The target is an Rrf2 family transcriptional regulator from an Ignavibacteria bacterium, possibly just one domain of it. The site is largely helical and brings together a polar stretch near the start of the chain and a partly hydrophobic one near the end.

Target sequence: MMQLTLAGEYAIRTMIHLAENEDKQIVTIKEIANQQNIPEKFLRKIIPQLCSAGLIKSYKGINGGISFAKSPDEITPYDIIQAVEGPLALNKCLIDKEFCSNTRWCSVHTLWCDLLAMMRQRLSSKSIKELAIESMKRRLHLKQIINN

The binder is a nanobody, and it starts as: QVQLQESGGGLVQAGGSLRLSCAASGSISSFRIMGWYRQAPGKEREFVAGITGRGLTAYADSVKGRFTISRDNAKNTVYLQMNSLKPEDTAVYYCAVPDFRYSGGGFGYERIKDYWGQGTQVTVSS

Computed backbone of the complex, before any changes:
Amino acid sequence: MMQLTLAGEYAIRTMIHLAENEDKQIVTIKEIANQQNIPEKFLRKIIPQLCSAGLIKSYKGINGGISFAKSPDEITPYDIIQAVEGPLALNKCLIDKEFCSNTRWCSVHTLWCDLLAMMRQRLSSKSIKELAIESMKRRLHLKQIINN
Amino acid sequence: QVQLQESGGGLVQAGGSLRLSCAASGSISSFRIMGWYRQAPGKEREFVAGITGRGLTAYADSVKGRFTISRDNAKNTVYLQMNSLKPEDTAVYYCAVPDFRYSGGGFGYERIKDYWGQGTQVTVSS
Repeated sequence: MMQLTLAGEYAIRTMIHLAENEDKQIVTIKEIANQQNIPEKFLRKIIPQLCSAGLIKSYKGINGGISFAKSPDEITPYDIIQAVEGPLALNKCLIDKEFCSNTRWCSVHTLWCDLLAMMRQRLSSKSIKELAIESMKRRLHLKQIINN
Repeated sequence: QVQLQESGGGLVQAGGSLRLSCAASGSISSFRIMGWYRQAPGKEREFVAGITGRGLTAYADSVKGRFTISRDNAKNTVYLQMNSLKPEDTAVYYCAVPDFRYSGGGFGYERIKDYWGQGTQVTVSS
């Protein structure tokens, strides 16, 4: 399947919302779920994966929630997708070498490798902080504000 | 409904400073995204600076390093500190709150309505 799962989509929304937190406050799971329209139960499944990848820290208790474990300037959509989706692959021969024994000589296998490299490059080209700023600018875009 | 009131405009010499305030009232969440815009005579209204509810900021290139946006969520007030003012900063300054909702299951949003203040005049003399 060549599409992002709900886990990947929700993880990216979560991380963008967290990147809008300039003062590094802990953000509660309830706030993220409500503000980003993510089922709270689903979000609680995603958070351990993001923690395991070293992207966020989680906190227990009444004032618990999440914060960044590393700078949002250093986190990309690629990192987030890997954390919750695992390694990206475009075809089975990139995952299972027994699927096709001709991978060293196969021109189609080389095409899949090239496409995967392009995807990795594009998904790593912007930080989650840059995406948060771009999202903010789009919400403040003058053309949309002026039109009544 | 949301009401926005700008204040702090005036006349200042080039190189001087002004601090604008935008107080929001009505049925508004204290964590709403807010922006400053300006319109010089004969020109179209342009973006100046914006701030998210939790303090992420963005600036137009023409004001970076000179203007600082900040907020006091307890007072539902956003500030624009304008330093090193130039005659080309002369304009009516407006604050605005875009009203929108996020699309379910996606990354998009739908614009509902925008709220604007009445504006405050800033005049920078040479």

Numbering is sequential along each chain, with no antibody scheme. Every structure and outcome we discuss is computed, and none is measured.

## Variant 1: positions 109 and 114

If the binder takes on Tyr109Val and Asp114Asn, its engagement with the target will likely be severely impaired. In CDR3, Tyr109 lies against target Arg139, while Asp114 only grazes target Gln144. Valine may be too short to replace the ring, but the variant has no reliable pose to check.

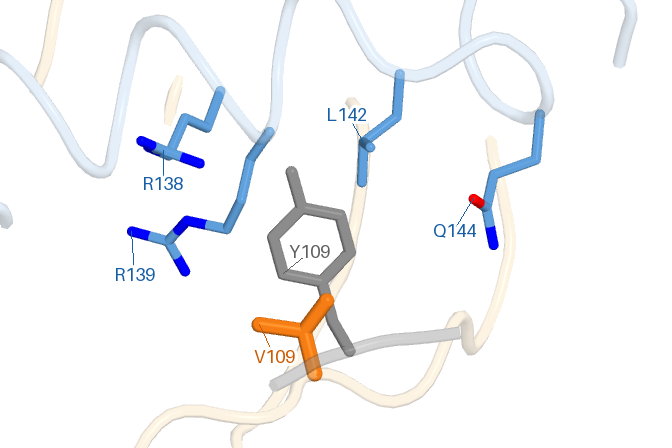
Tyr109Val near target Arg139 and Gln144, with the old side chain gray, the new one orange and target residues blue. Only one of the repeated predictions is pictured each time, with dashes for its possible hydrogen bonds; the discussion ignores those that don't recur across predictions.

## Variant 2: positions 100 and 111

Relative to the current lead, still our starting design, Phe100Asp with Arg111Gly is predicted to disfavor complex formation. Phe100 rests on target Arg139, and Arg111 on target Gln144. The new placement is uncertain, but aspartate's charge may be a poor substitute for a broad aromatic face.

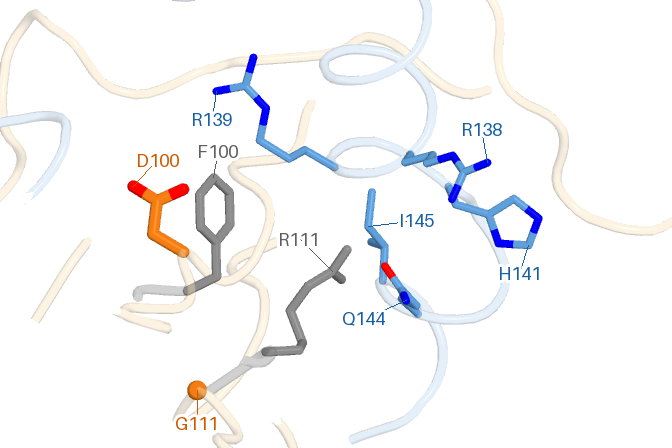
Arg111Gly and Phe100Asp, overlaid on the earlier pose, near target Arg139 and Gln144.

## Variant 3: positions 56 and 107

The Leu56Ile, Phe107Gly variant is a much weaker predicted binder. Leu56, in CDR2, nestles among target Glu20, Lys129, Ala132, Ile133 and Met136, while Phe107 covers target Glu9, Ile12 and Arg13. One mutation moves a branch point and the other removes a ring. Without a trustworthy pose, we cannot apportion the loss.

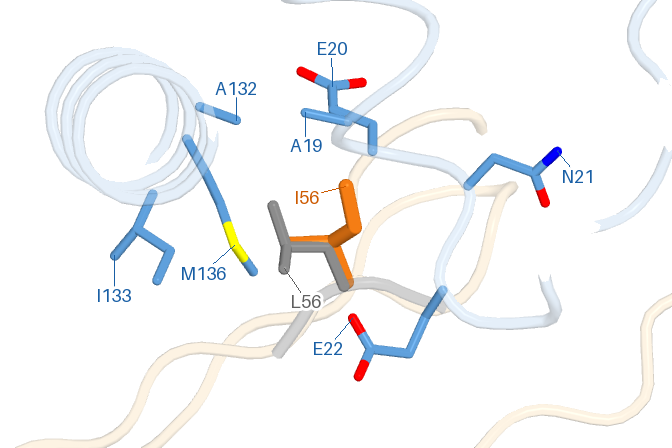
Leu56Ile, overlaid on the earlier pose, near target Glu20, Ile133 and Met136.

## Variant 4: positions 56 and 109

Leu56Lys with Tyr109Phe shows sharply reduced predicted binding, and no dependable pose. Lysine would bring a charge into leucine's largely hydrophobic niche, close to target Lys129. Phenylalanine keeps the ring that meets target Arg139 but drops its hydroxyl. Either could contribute.

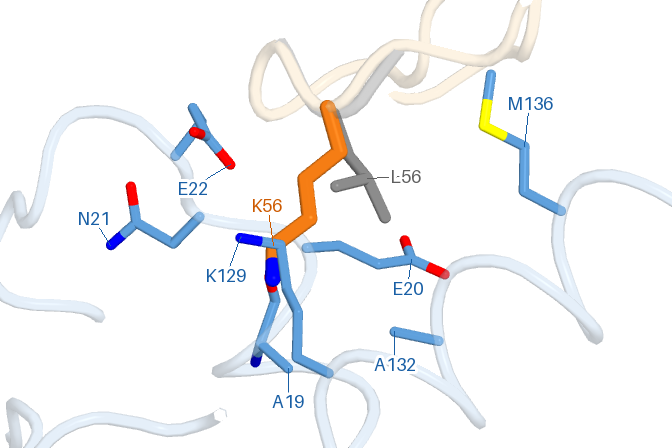
Leu56Lys, overlaid on the earlier pose, near target Glu20, Lys129 and Met136.

## Variant 5: positions 57 and 114

With Thr57Ala and Asp114Asn, engagement will likely be badly impaired. Thr57 only brushes target Met136, and Asp114 is just as marginal at target Gln144. These contacts do not explain the loss of a convincing pose.

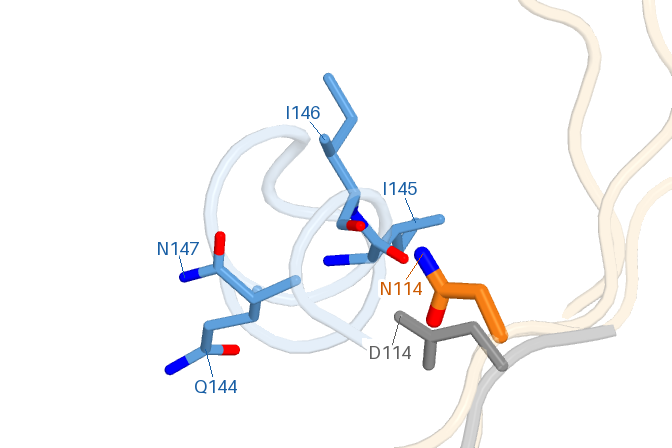
Asp114Asn, overlaid on the earlier pose, near target Gln144 and Ile145.

## Variant 6: positions 105 and 114

Gly105Glu with Asp114Tyr is predicted to strongly disfavor the complex, leaving its geometry uncertain. Gly105 skims target Glu9 and Arg13, so glutamate would enter charged surroundings. Asp114 hardly meets the target, and might instead help shape CDR3.

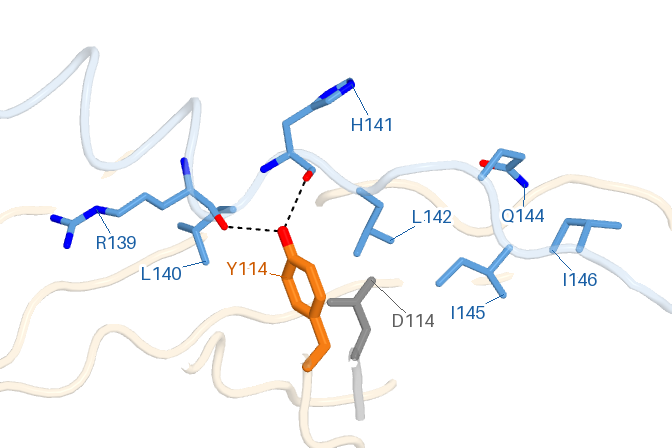
Asp114Tyr near target Leu142, Gln144 and Ile145.

## Variant 7: positions 56, 105, 106 and 114

Combining Leu56Ile, Gly105Tyr, Gly106Ala and Asp114Gly gives a far weaker predicted binder, with no settled pose. In the lead, Gly106's backbone hydrogen-bonds to target Glu9 and Arg13. Isoleucine may fit Leu56's niche poorly, but three simultaneous CDR3 mutations obscure the cause.

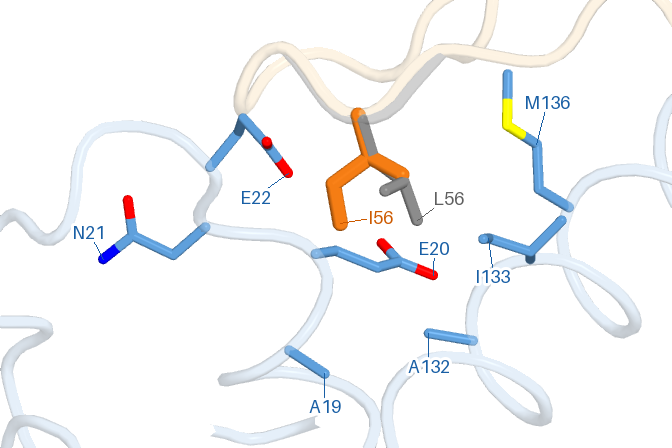
Leu56Ile, overlaid on the earlier pose, beside target Glu20, Ala132 and Met136.

## Variant 8: positions 54 and 56

Arg54Asn with Leu56Pro shows greatly reduced computed binding. Arg54 leans on target Asn21, hydrogen-bonds to target Gln25 and forms a salt bridge with target Glu31. Asparagine is shorter and neutral, while proline could distort CDR2 and underfill Leu56's niche. No reliable pose confirms either idea.

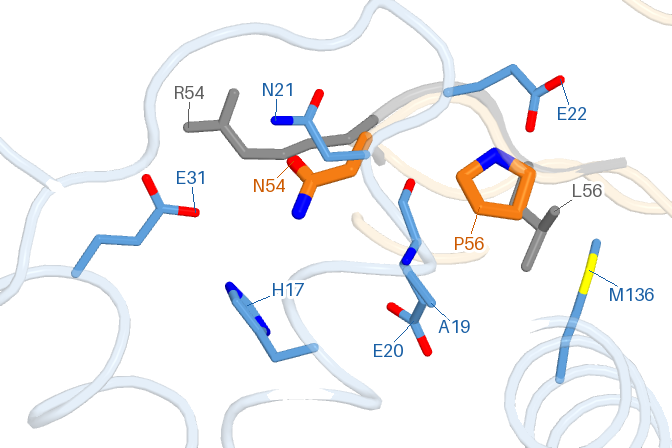
Arg54Asn and Leu56Pro, overlaid on the earlier pose, near target Asn21, Glu31 and Met136.

## Variant 9: positions 54 and 57

If we introduce Arg54Asp and Thr57Lys, engagement will likely suffer heavily. Aspartate would put a short acid where arginine pairs with target Glu31, and lysine would add charge near target Met136. Both are plausible liabilities, though the new contacts cannot be established.

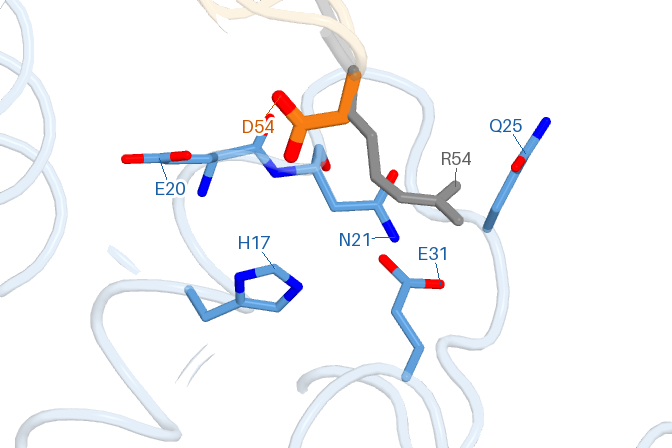
Arg54Asp, overlaid on the earlier pose, near target Asn21, Gln25 and Glu31.

## Variant 10: positions 55, 98, 106 and 109

Together, Gly55Thr, Pro98Arg, Gly106Leu and Tyr109Phe are predicted to disfavor the complex. Pro98 sits against target Leu140, where a long, charged arginine may be awkward. Gly55 lies at the fringe, by target Glu20 and Glu22. The pose is uncertain, and no single mutation can be blamed.

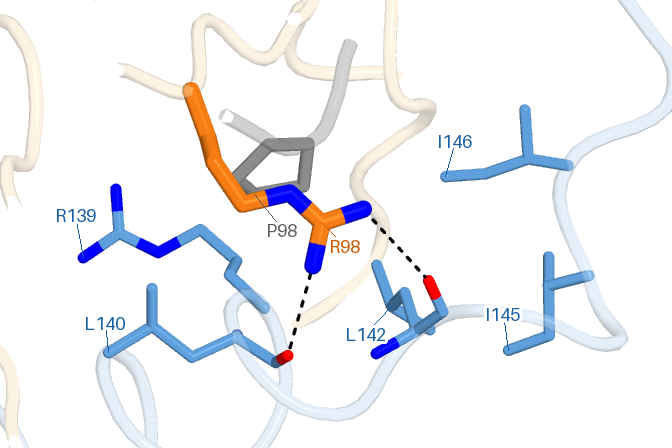
Pro98Arg near target Arg139, Leu140 and Ile145.

## Variant 11: positions 51, 55, 100 and 114

The variant with Ile51Lys, Gly55Pro, Phe100Ile and Asp114Lys is a much weaker predicted binder, without a credible pose. Only Phe100 has a substantial contact to lose, on target Arg139. Ile51 scarcely reaches target Met136 and Leu140, but it usually faces into a nanobody's core, where lysine could disturb the fold.

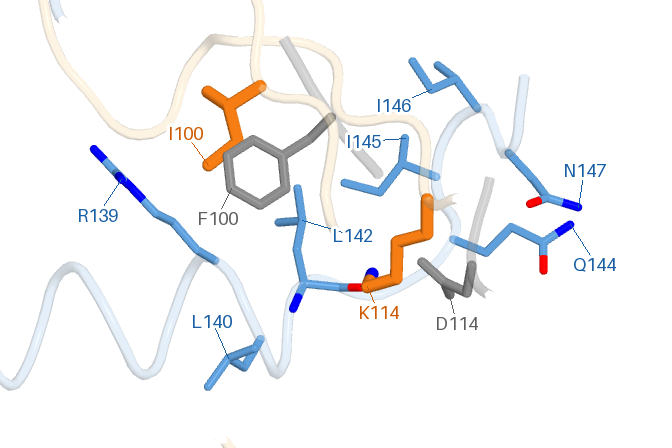
Asp114Lys and Phe100Ile near target Arg139, Gln144 and Ile145.

## Variant 12: positions 32, 33, 102 and 111

Arg32Ala, Ile33Leu, Tyr102Phe and Arg111Leu together show improved predicted binding. Tyr102 only skirted target Gln35, whereas Phe102 settles against target Arg13 and Gln36. Binder Tyr109 also gains a hydrogen bond to that Gln36. Leu33 keeps isoleucine's contacts with target Met136, Arg139 and Leu140. Position 111 gives up target Gln144, and position 32 has no steady contact before or after.

A better seated CDR3 may explain the gain, though no mutation is isolated. All four enter the current lead.

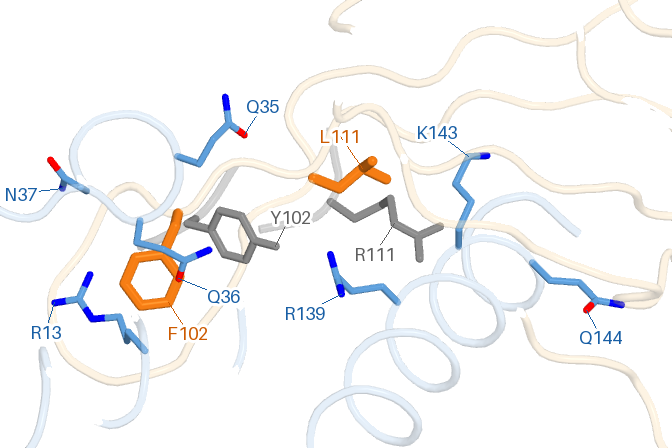
Arg111Leu and Tyr102Phe near target Arg13, Gln36 and Gln144.

## Variant 13: positions 55 and 106

With Gly55Tyr and Gly106Asp, engagement will likely be preserved. Tyr55 reaches target Asp23, while Asp106 loses glycine's backbone hydrogen bonds to target Glu9 and Arg13. Binder Arg54 switches its salt bridge from target Glu31 to Asp23, and binder Asp114 gains a hydrogen bond to target Asn148. Gains and losses may cancel, and the lead stays.

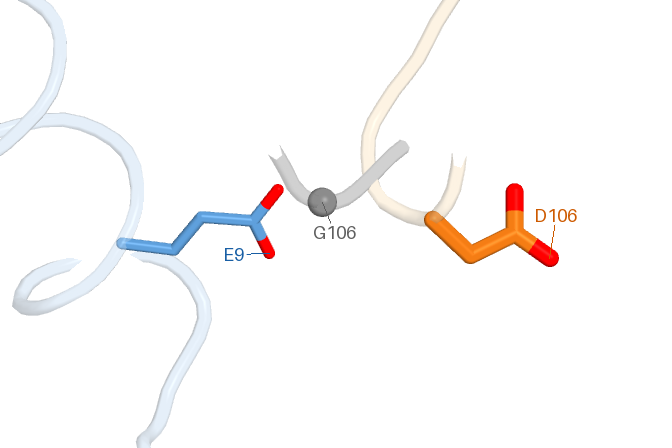
Gly106Asp near target Glu9.

## Variant 14: positions 52 and 54

Relative to the current lead, Thr52Ser with Arg54Tyr is predicted to favor the complex. Ser52 keeps threonine's hydrogen bond to the backbone of target Glu20, and now rests on that residue instead of target Met136. Tyr54 gives up the salt bridge with target Glu31, but spreads across target Asn21, Asp23 and Lys24, with backbone hydrogen bonds to Asn21.

In CDR1, Phe31 gains contacts with target His17 and Asn21, and Ser29 hydrogen-bonds to target Gln35. Broader packing may outweigh an exposed ion pair. We carry both mutations forward.

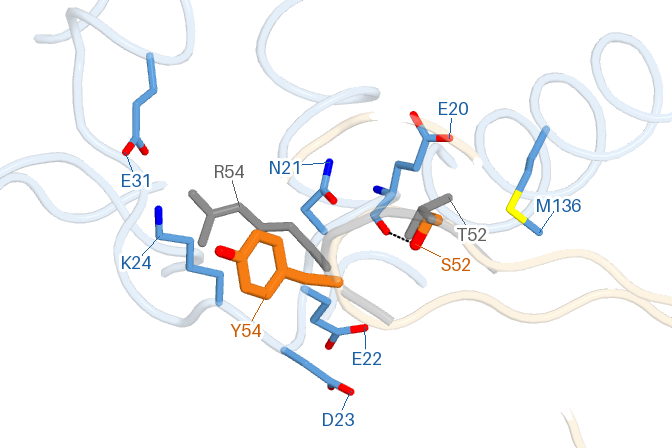
Arg54Tyr and Thr52Ser near target Glu20, Asn21, Asp23 and Lys24.

## Variant 15: positions 52 and 105

The Ser52Ala, Gly105Leu variant is a roughly equivalent predicted binder. Ala52 still touches target Glu20 but loses the hydrogen bond, and Leu105 merely grazes target Arg13. Binder Tyr54 adds backbone hydrogen bonds with target Glu22 and Asp23, perhaps compensating. We keep the lead.

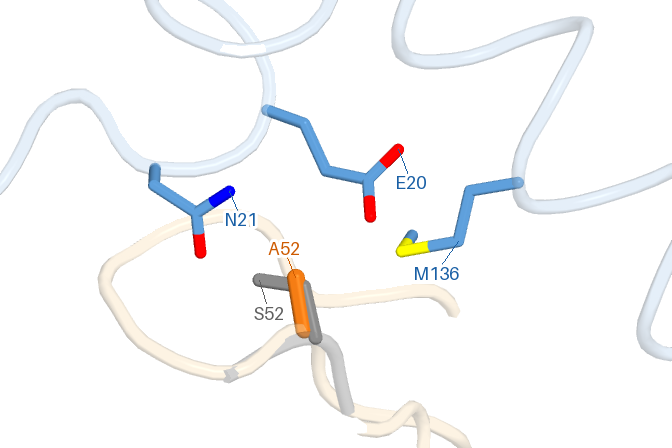
Ser52Ala near target Glu20, Asn21 and Met136.

## Variant 16: positions 104 and 107

Gly104Pro with Phe107Gly shows essentially unchanged predicted binding. Pro104 stays peripheral, near target Asn37. Gly107 abandons the ring's contacts with target Leu4, Glu9 and Ile12, and binder Gly106 loses its hydrogen bond to target Arg13. This patch appears dispensable here, and neither mutation is kept.

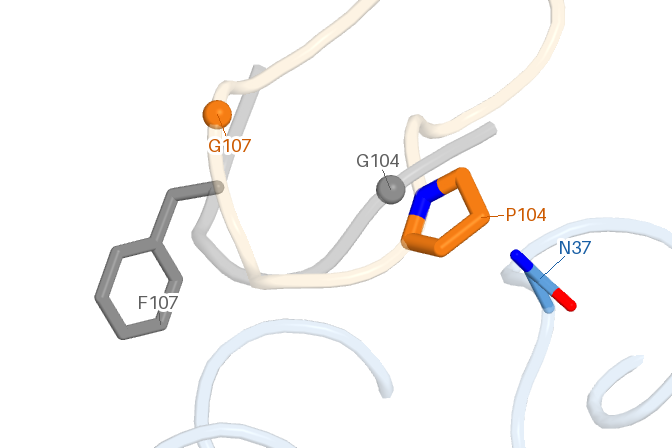
Phe107Gly and Gly104Pro near target Asn37, with the old binder overlaid on the new pose.

## Variant 17: positions 30 and 107

If the lead takes on Ser30Asp and Phe107Gly, engagement will likely be enhanced. Neither serine nor aspartate at position 30 makes a steady contact. Gly107 again leaves its patch, and binder Gly106 loses its bonds to target Glu9 and Arg13. The contacts do not explain this gain. Both mutations are kept.

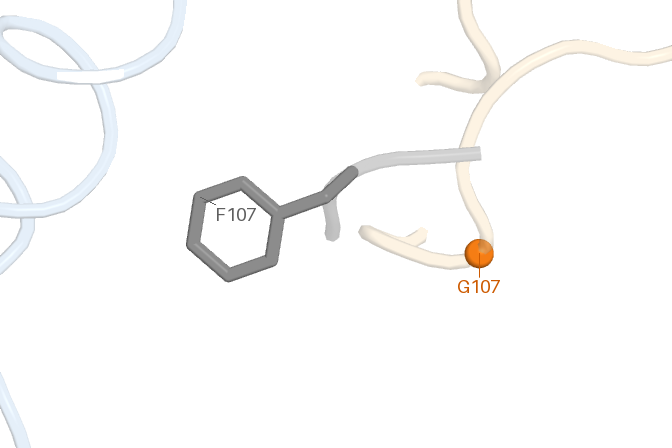
Phe107Gly, with the old binder overlaid on the new pose and no target residue close enough to draw.

## What this target wants

Variant 17 is best overall, with a confidently modelled interface and far better predicted binding than the start. It carries Ser30Asp, Arg32Ala, Ile33Leu, Thr52Ser, Arg54Tyr, Tyr102Phe, Phe107Gly and Arg111Leu.

Final sequence: QVQLQESGGGLVQAGGSLRLSCAASGSISDFALMGWYRQAPGKEREFVAGISGYGLTAYADSVKGRFTISRDNAKNTVYLQMNSLKPEDTAVYYCAVPDFRFSGGGGGYELIKDYWGQGTQVTVSS

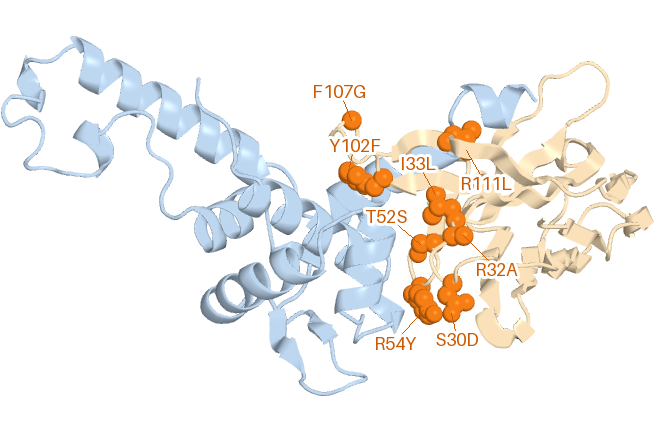
The final complex, with the target pale blue, the binder pale orange and side chains that differ from the start as orange spheres.

The predictions favor hydrophobic side chains along the target's C-terminal stretch. Binder Leu56 and Leu33 flank target Met136, Phe100 and Leu111 cover target Leu142 and Ile145, and framework Tyr37, Phe47 and Trp116 extend that surface over target Leu140 and Ile145.

On the polar side, they favor aromatic rings: binder Phe31 against target His17 and Asn21, Tyr54 along target Asn21 to Lys24, Phe102 on target Arg13 and Gln36, and Tyr109 between target Gln36 and Arg139. A small residue at binder position 52 suits the contact with target Glu20, while position 107 needs no ring in the later designs.

They argue against short polar residues at binder position 54, and against replacing Leu56, Phe100, Tyr109 or Asp114. Those warnings remain tentative, because each such mutation came with others and was tried only on the starting design.